# Side-chain swaps in a minibinder against a DUF4259 protein

The target is a DUF4259 domain-containing protein from Streptosporangiaceae.

Target sequence: MGAWDLGPFDNDGALDLLGHLDGRADLATALAGALREVLDQDDYVEGPDMAGGVALACLAVARLAGAETVALTDPVAVRWLETNPFEVDEELRGLATGVLDRAADPGDNELYDLWEDAGVLDKWLATLAPYRRALVG

Starting minibinder: NPFEGLSPAQRRKKLKRGLTKIAFVTMIQLIEFAREYIPSEEERAEAIAAAKSLYRLAMRLIDANV

Here is the predicted structure of the unmutated complex.
Amino acid sequence: MGAWDLGPFDNDGALDLLGHLDGRADLATALAGALREVLDQDDYVEGPDMAGGVALACLAVARLAGAETVALTDPVAVRWLETNPFEVDEELRGLATGVLDRAADPGDNELYDLWEDAGVLDKWLATLAPYRRALVG
Amino acid sequence: NPFEGLSPAQRRKKLKRGLTKIAFVTMIQLIEFAREYIPSEEERAEAIAAAKSLYRLAMRLIDANV
Repeated sequence: MGAWDLGPFDNDGALDLLGHLDGRADLATALAGALREVLDQDDYVEGPDMAGGVALACLAVARLAGAETVALTDPVAVRWLETNPFEVDEELRGLATGVLDRAADPGDNELYDLWEDAGVLDKWLATLAPYRRALVG
Repeated sequence: NPFEGLSPAQRRKKLKRGLTKIAFVTMIQLIEFAREYIPSEEERAEAIAAAKSLYRLAMRLIDANV
């Protein structure tokens, strides 16, 4: 199965965030802030918010580990990384880990529920696995 | 009664989540159908694009009216 509709960048939440962040100064701070906002939701996380957080977490991991390491081939994400330099410090790495863990947690998680109800949860989680493995160093 | 004891705001949120689920599952099923049963690459791509467009329209209508 291709990941074009299941991948972390195949959704409107992801595309909106990449567009809003494109060309900004201090991207590492902007990414950390966005990831922190997702983690600070202490009740139901809505699907677009979770999807956006996953996309940003995956970008941080791709920067840290290299796009080839995580098998990132999405042309929008690859171009975005090429044109938007930033560094991944320990805080940003931890936030990316937290967001990917939150995405995989079934509790109060609309995105998780949607993929589960669609019958493709395992396939969707598999698209995140390279990124999550890269964080377990 | 799935709406019992809910405020009007809570009922709206629960309805939105339910309708979102229906729209999302429908999109995925149409995409899976196209992959499995449409042999022409061009027709398959067109059907998948249509399923995604239908989902986006459904979500705009849900967001605007619920």

Every structure and every effect on binding described here comes from computation, not from measurement.

## Helix 1 opposite the target's Tyr44, Leu114 and Ala118

The first design, K21H, ranks lower than the starting binder, which remains the current lead. Lys21, on binder helix 1, lies against the target's Leu114 and Asp117 and forms a salt bridge with Asp117. Histidine touches Asp113 and Leu114 and still hydrogen-bonds to Asp117, but its mostly neutral ring is probably a poorer partner for this acidic patch.

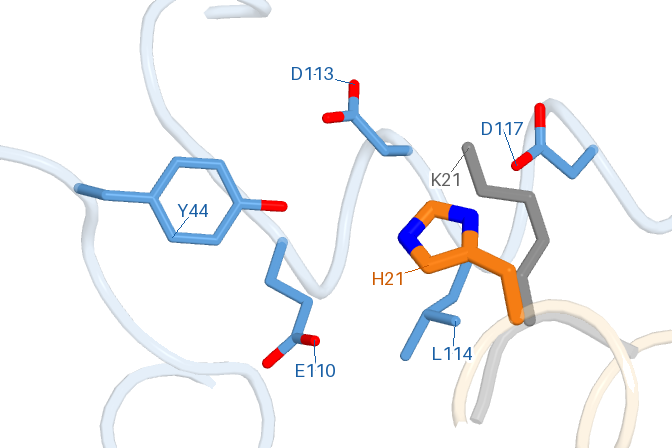
K21H near target Asp113, Leu114 and Asp117, with the old side chain in gray, the new one in orange and target residues in blue. Here and below, any dashes link polar atoms that lie close in one sampled model; the discussion ignores those that don't recur across predictions.

R17F is expected to hurt badly. Arg17, a turn earlier on helix 1, rests against Tyr44 in a target loop. With phenylalanine there, the binder has no reliable predicted placement, so its contacts cannot be read. A rigid, uncharged ring may be a poor substitute for a flexible, positive side chain.

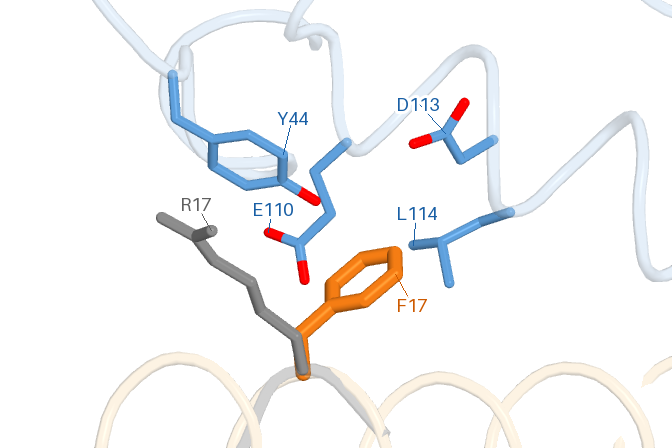
R17F laid onto the earlier design's pose, with target Tyr44, Glu110, Asp113 and Leu114.

With Q29Y, the design ranks lower than the current lead. Gln29 on helix 1 only grazes the target's Ala118, and tyrosine does the same. The larger ring gains no packing, though the contacts do not explain why it costs anything.

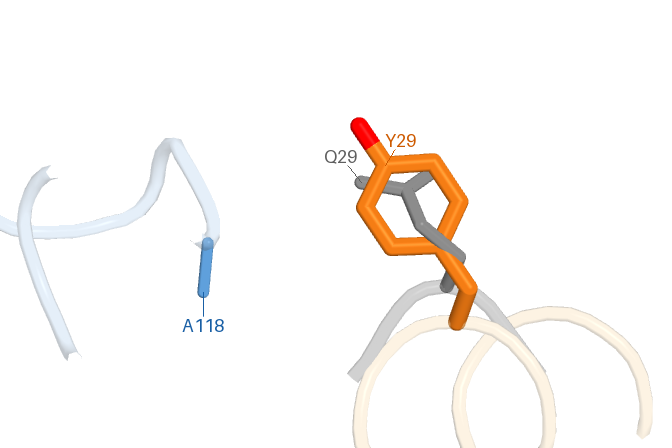
Q29Y beside target Ala118.

T20V ranks far lower. Thr20 on helix 1 sits against the target's Leu114, and the valine design cannot be placed with confidence. The two side chains have nearly the same shape, with a methyl replacing a hydroxyl, so threonine's polarity may matter, although no hydrogen bond to the target is there to confirm it.

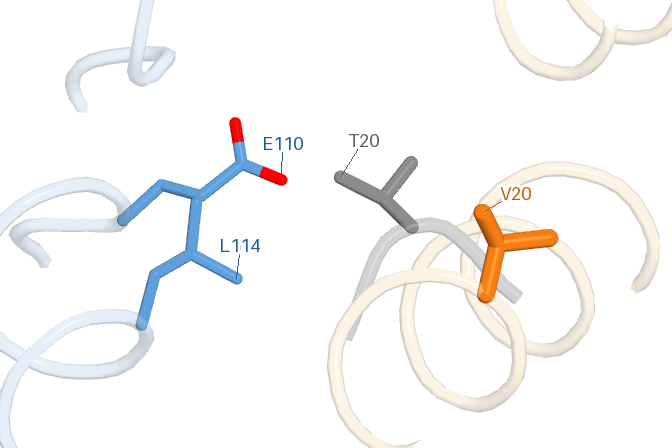
T20V laid onto the earlier design's pose, with target Glu110 and Leu114.

Together, R17N+K21F are expected to hurt severely. The pair replaces both the arginine at the target's Tyr44 and the lysine paired with its Asp117, and the modelled complex becomes uncertain. Losing positive charge opposite an acidic surface is a plausible cause, but neither swap can be blamed individually.

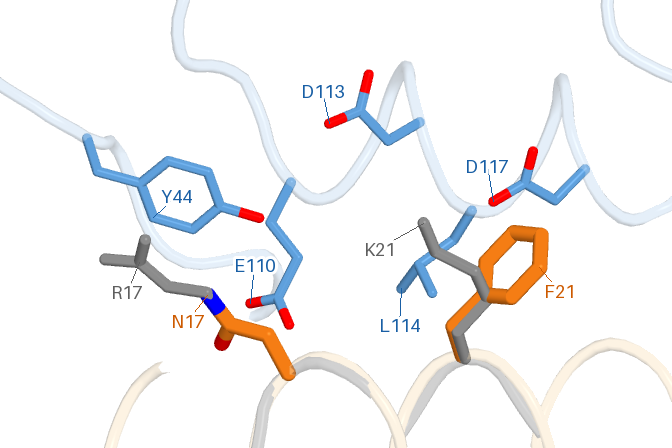
R17N+K21F laid onto the earlier design's pose, with target Tyr44, Glu110, Asp113, Leu114 and Asp117.

The design carrying T20K+Q29W ranks much lower than the current lead. Longer or bulkier side chains replace the threonine at the target's Leu114 and the glutamine near its Ala118, and no dependable binding mode emerges. Each position has already fared poorly with a different swap, so either could be responsible.

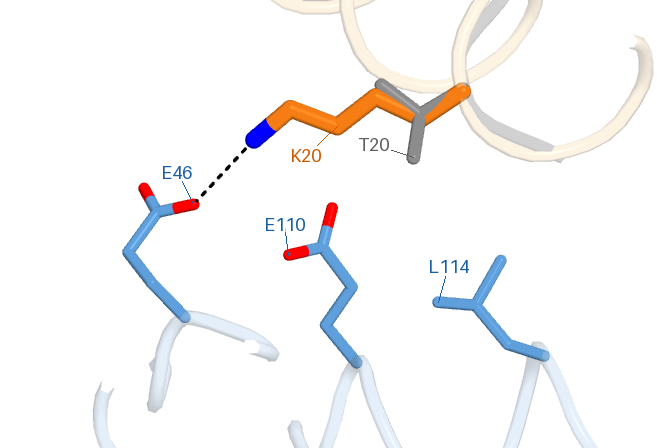
T20K with target Glu46, Glu110 and Leu114.

## Around the target's Trp4 and Asp117

E32G is expected to help, and this design becomes the current lead. Glu32 on helix 1 only brushes the target's Met1, and glycine makes just a faint contact with Trp4. Since glycine has no side chain to offer and usually destabilizes helices, the gain probably comes from what is removed: a negative charge with no partner, facing a target rich in acidic residues.

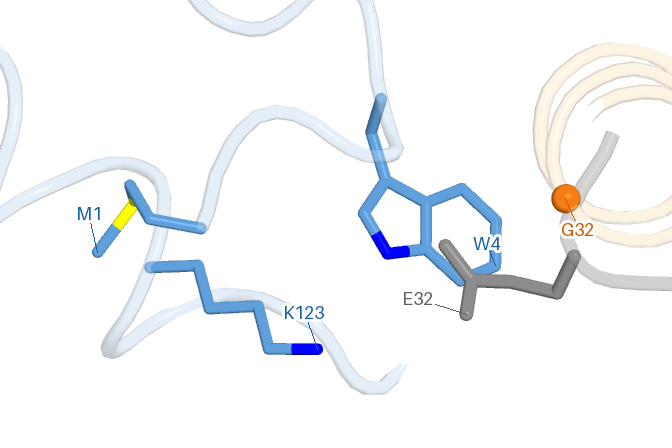
E32G with target Met1, Trp4 and Lys123.

Adding R35L leaves the ranking about level, so the current lead keeps its arginine. Arg35 on helix 1 meets the target's N-terminal loop, where it hydrogen-bonds to the Ala3 backbone, leans on Trp4 and forms a salt bridge with Asp5. Leucine gives up the polar interactions but fits against Ala3 and Trp4. Hydrophobic contact apparently makes up for the loss.

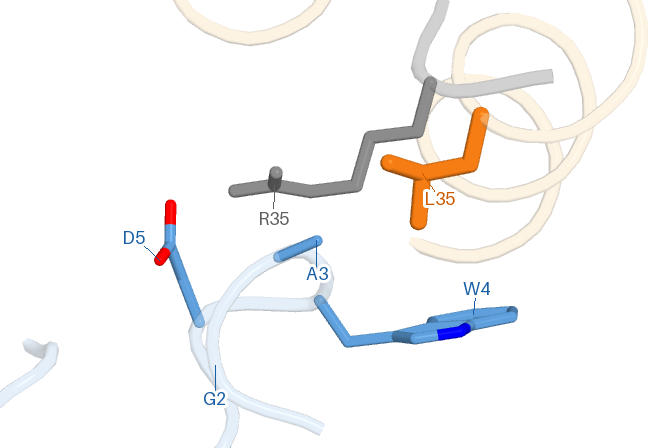
R35L with target Gly2, Ala3, Trp4 and Asp5.

K21E is expected to hurt. The binder's glutamate still reaches the target's Asp117 and also touches Leu114, but the salt bridge gives way to negative charges at close range. Their repulsion is the likely cost, and touching the right residues does not offset it.

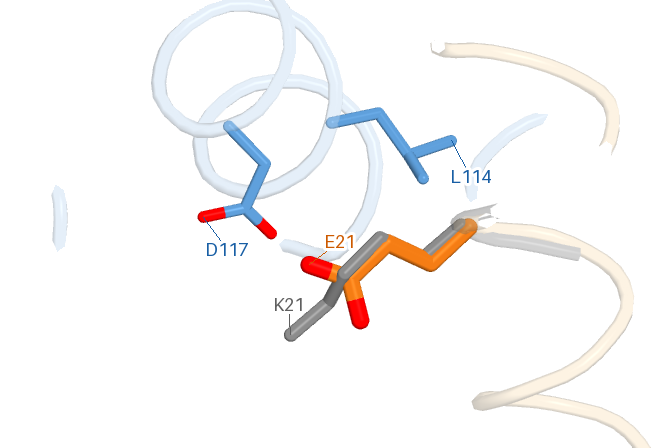
K21E with target Leu114 and Asp117.

R35L+S53A ranks neither higher nor lower to any clear degree, and is not kept. Leu35 again trades arginine's polar bonds for contact with the target's Ala3 and Trp4. Position 53, on binder helix 2, has no lasting contact with the target as serine or alanine. Because R35L alone is also neutral, S53A seems to add little.

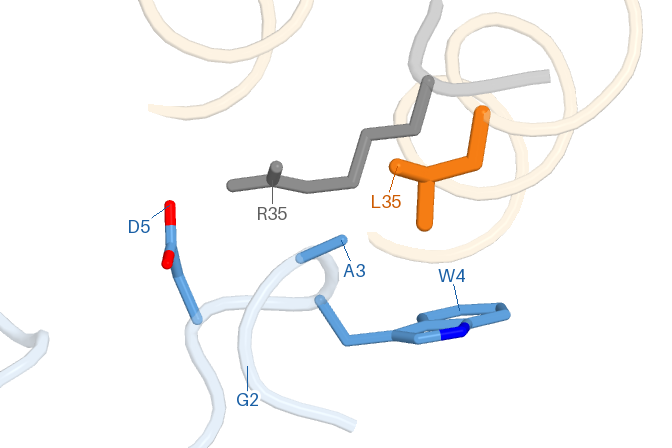
R35L with target Gly2, Ala3, Trp4 and Asp5.

## The middle of helix 1 and the contacts from helix 2

F24Y ranks far below the current lead. The binder's Phe24 nestles among Leu114, Trp115 and Ala118, a hydrophobic patch on a target helix. Tyrosine adds only a hydroxyl, yet the prediction no longer settles on a trustworthy complex. The site may fit phenylalanine closely, with no room or hydrogen-bond partner for the extra group.

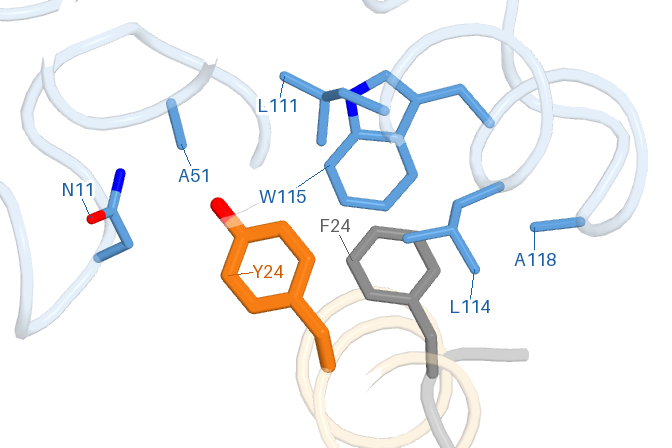
F24Y with target Asn11, Ala51, Leu111, Leu114, Trp115 and Ala118.

The R17A design ranks lower. Alanine is too short to preserve the binder's contact with the target's Tyr44 and only skims Glu110. The swap removes both reach and positive charge, and this design cannot show which matters more.

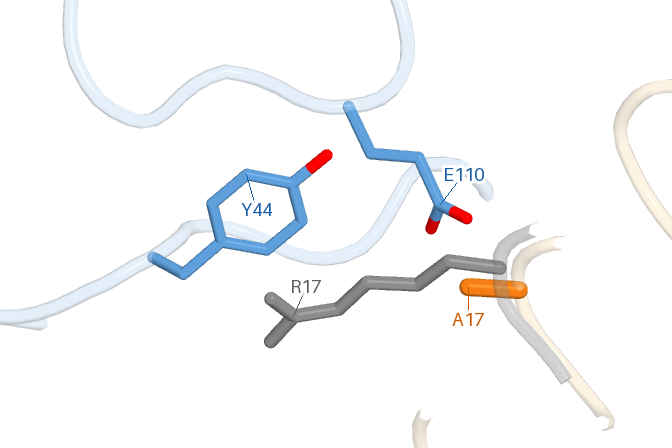
R17A with target Tyr44 and Glu110.

R56M is expected to hurt as well. Arg56 on binder helix 2 lies along the target's Asp12 and forms a salt bridge with it, whereas methionine hardly reaches that residue. The binder shifts, and its Lys52 loses both contact and salt bridge with the target's Asp5, settling against Trp4 instead. This suggests that Arg56 helps position helix 2, so its loss is felt at other residues too.

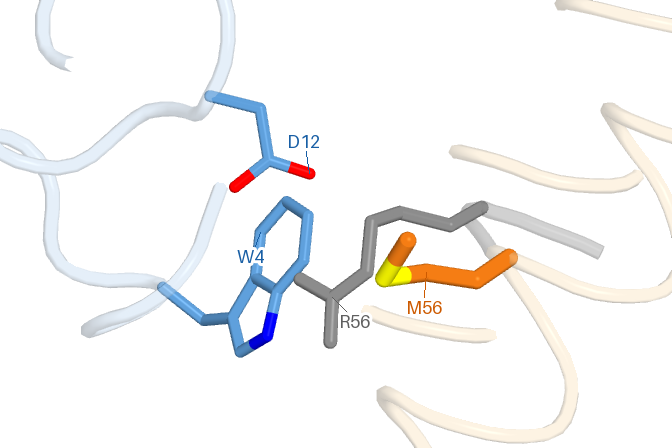
R56M with target Trp4 and Asp12.

V25L is expected to make little difference, and Val25 stays. Both side chains rest on the target's Asp117 and Ala118 from helix 1. Elsewhere, binder Lys16 gains a salt bridge with target Glu46, and binder Lys52 a hydrogen bond to the backbone of target Asp10. New contacts in a model evidently need not lift its ranking.

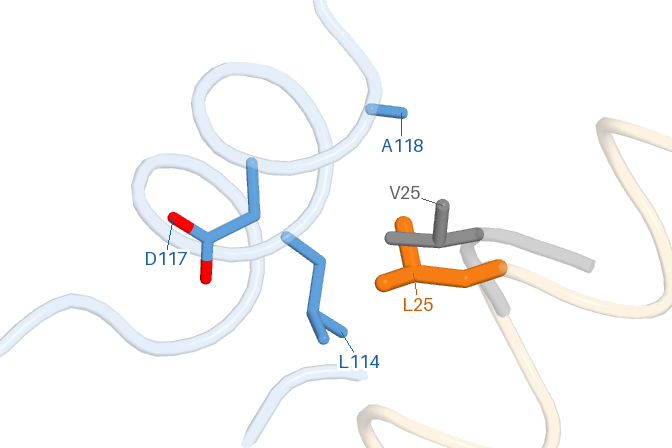
V25L with target Leu114, Asp117 and Ala118.

Combining F24L+K52N gives a design that ranks far lower. Leucine replaces the ring seated on the target's Leu114, Trp115 and Ala118, while asparagine removes the charge that pairs binder position 52 with target Asp5. The binder's placement becomes unreliable. A poorly filled hydrophobic site would agree with the sensitivity seen for F24Y, but the lysine swap may contribute too.

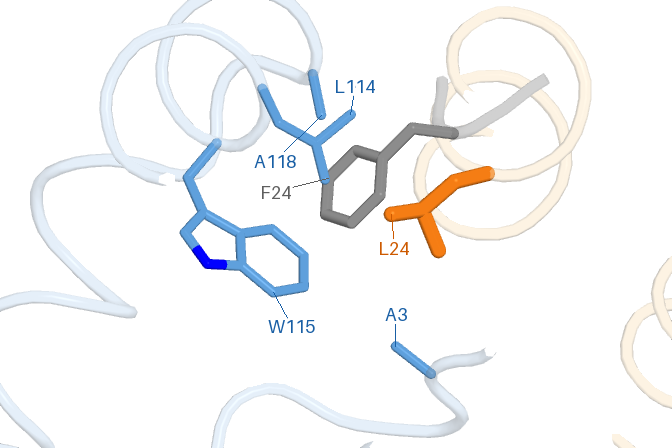
F24L with target Ala3, Leu114, Trp115 and Ala118.

With K21R, the ranking is essentially unchanged, and the current lead stands. Arginine keeps the contact and salt bridge that Lys21 makes with the target's Asp117. The two long, positive side chains appear interchangeable here.

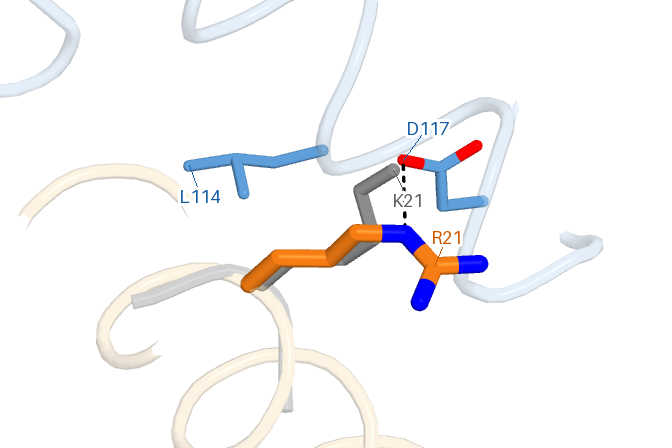
K21R with target Leu114 and Asp117.

## Both ends of the helix 1 contact surface

R35Y ranks higher and joins E32G in the current lead. Tyrosine lies against the target's Ala3 and Trp4, as leucine does, and also hydrogen-bonds to Asp5 in place of arginine's salt bridge. Meanwhile, binder Lys52 leaves Asp5 and hydrogen-bonds to the target's Asp10 backbone. Tyrosine's advantage may be that it offers a broad ring for packing together with a polar tip, while leucine supplies only the nonpolar part.

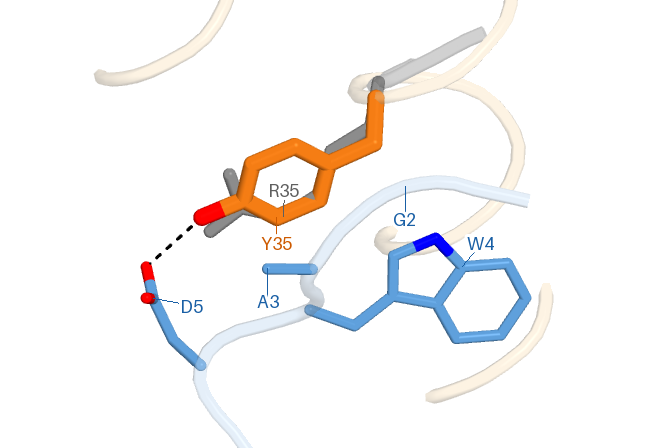
R35Y with target Gly2, Ala3, Trp4 and Asp5.

R17M is expected to hurt relative to the new lead. Methionine retains the binder's contact with the target's Tyr44, so lost packing does not readily explain the result. Phenylalanine, alanine and methionine all lack arginine's charged tip, which may be attracted to nearby target acids such as Glu46 and Glu110 even without a salt bridge.

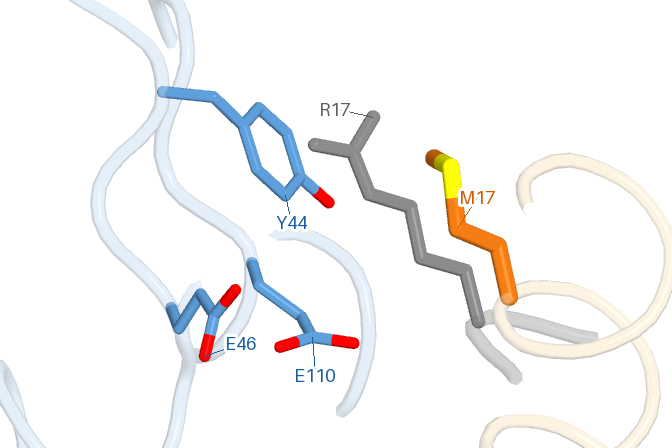
R17M with target Tyr44, Glu46 and Glu110.

The design with K21A+G32I ranks higher and becomes the current lead. Ala21 gives up the salt bridge to the target's Asp117 and only lightly touches that residue and Leu114. Ile32 rests against the target's Trp4, which glycine scarcely reaches, while binder Ile28 loses contact with Trp4 and Val120.

Better hydrophobic cover for Trp4 could explain the gain, as could the greater helix preference of both new residues, but neither swap is tested alone. The Asp117 salt bridge is dispensable in this combination, so the earlier histidine and glutamate results may partly reflect what those side chains introduce.

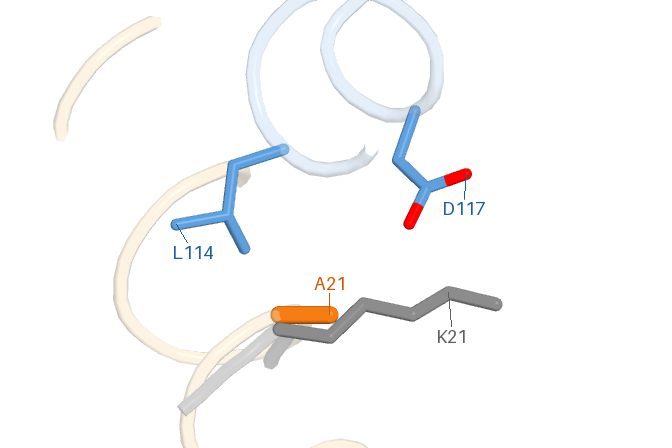
K21A with target Leu114 and Asp117.

## The complete interface

This last lead is the best design overall and ranks far higher than the starting binder, with a confidently predicted interface. It differs from the start by K21A+E32I+R35Y, position 32 having passed through glycine on the way.

Final minibinder: NPFEGLSPAQRRKKLKRGLTAIAFVTMIQLIIFAYEYIPSEEERAEAIAAAKSLYRLAMRLIDANV

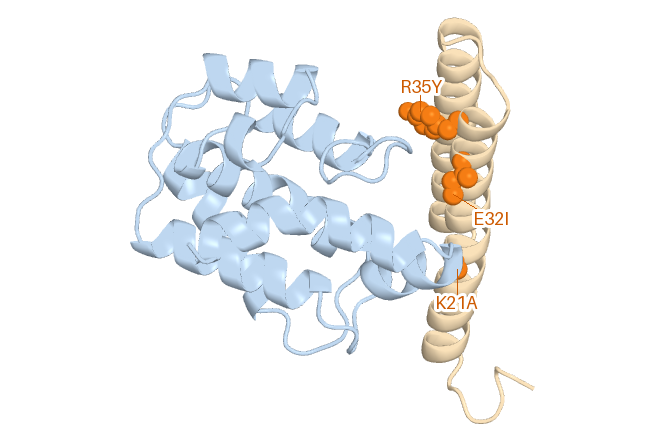
The whole final complex, with the target in pale blue, the binder in pale orange and the side chains that differ from the start as orange spheres.

## What the target wants from a binder

The predictions favor a closely fitted hydrophobic center on binder helix 1. Phe24 sits on the target's Leu114, Trp115 and Ala118, flanked by Thr20 on Leu114, Val25 on Asp117 and Ala118, and Ile28 on Trp115 and Ala118. Phenylalanine at 24 and threonine at 20 are best retained, since even their close relatives tyrosine and valine rank far lower. Position 25 accepts valine or leucine. At 29, glutamine is preferred to tyrosine, and in the final model it hydrogen-bonds to the target's Ala118 backbone.

At the target's N-terminal loop, the predictions favor uncharged side chains that cover Trp4. The best design uses isoleucine at binder position 32, where glutamate is better avoided, and tyrosine at 35, whose ring meets Ala3 and Trp4 while it hydrogen-bonds to Asp5.

Positive charge is favored at particular sites: binder Arg17 beside target Tyr44, and binder Arg56 paired with target Asp12. Lys52 supports helix 2 with a hydrogen bond to the target's Asp10 backbone, though it is never tested alone. Position 21 accepts lysine or arginine, or alanine in the company of Ile32. The predictions argue against histidine or an acid there, opposite the target's Asp117, and against nonpolar replacements for the arginines at 17 and 56.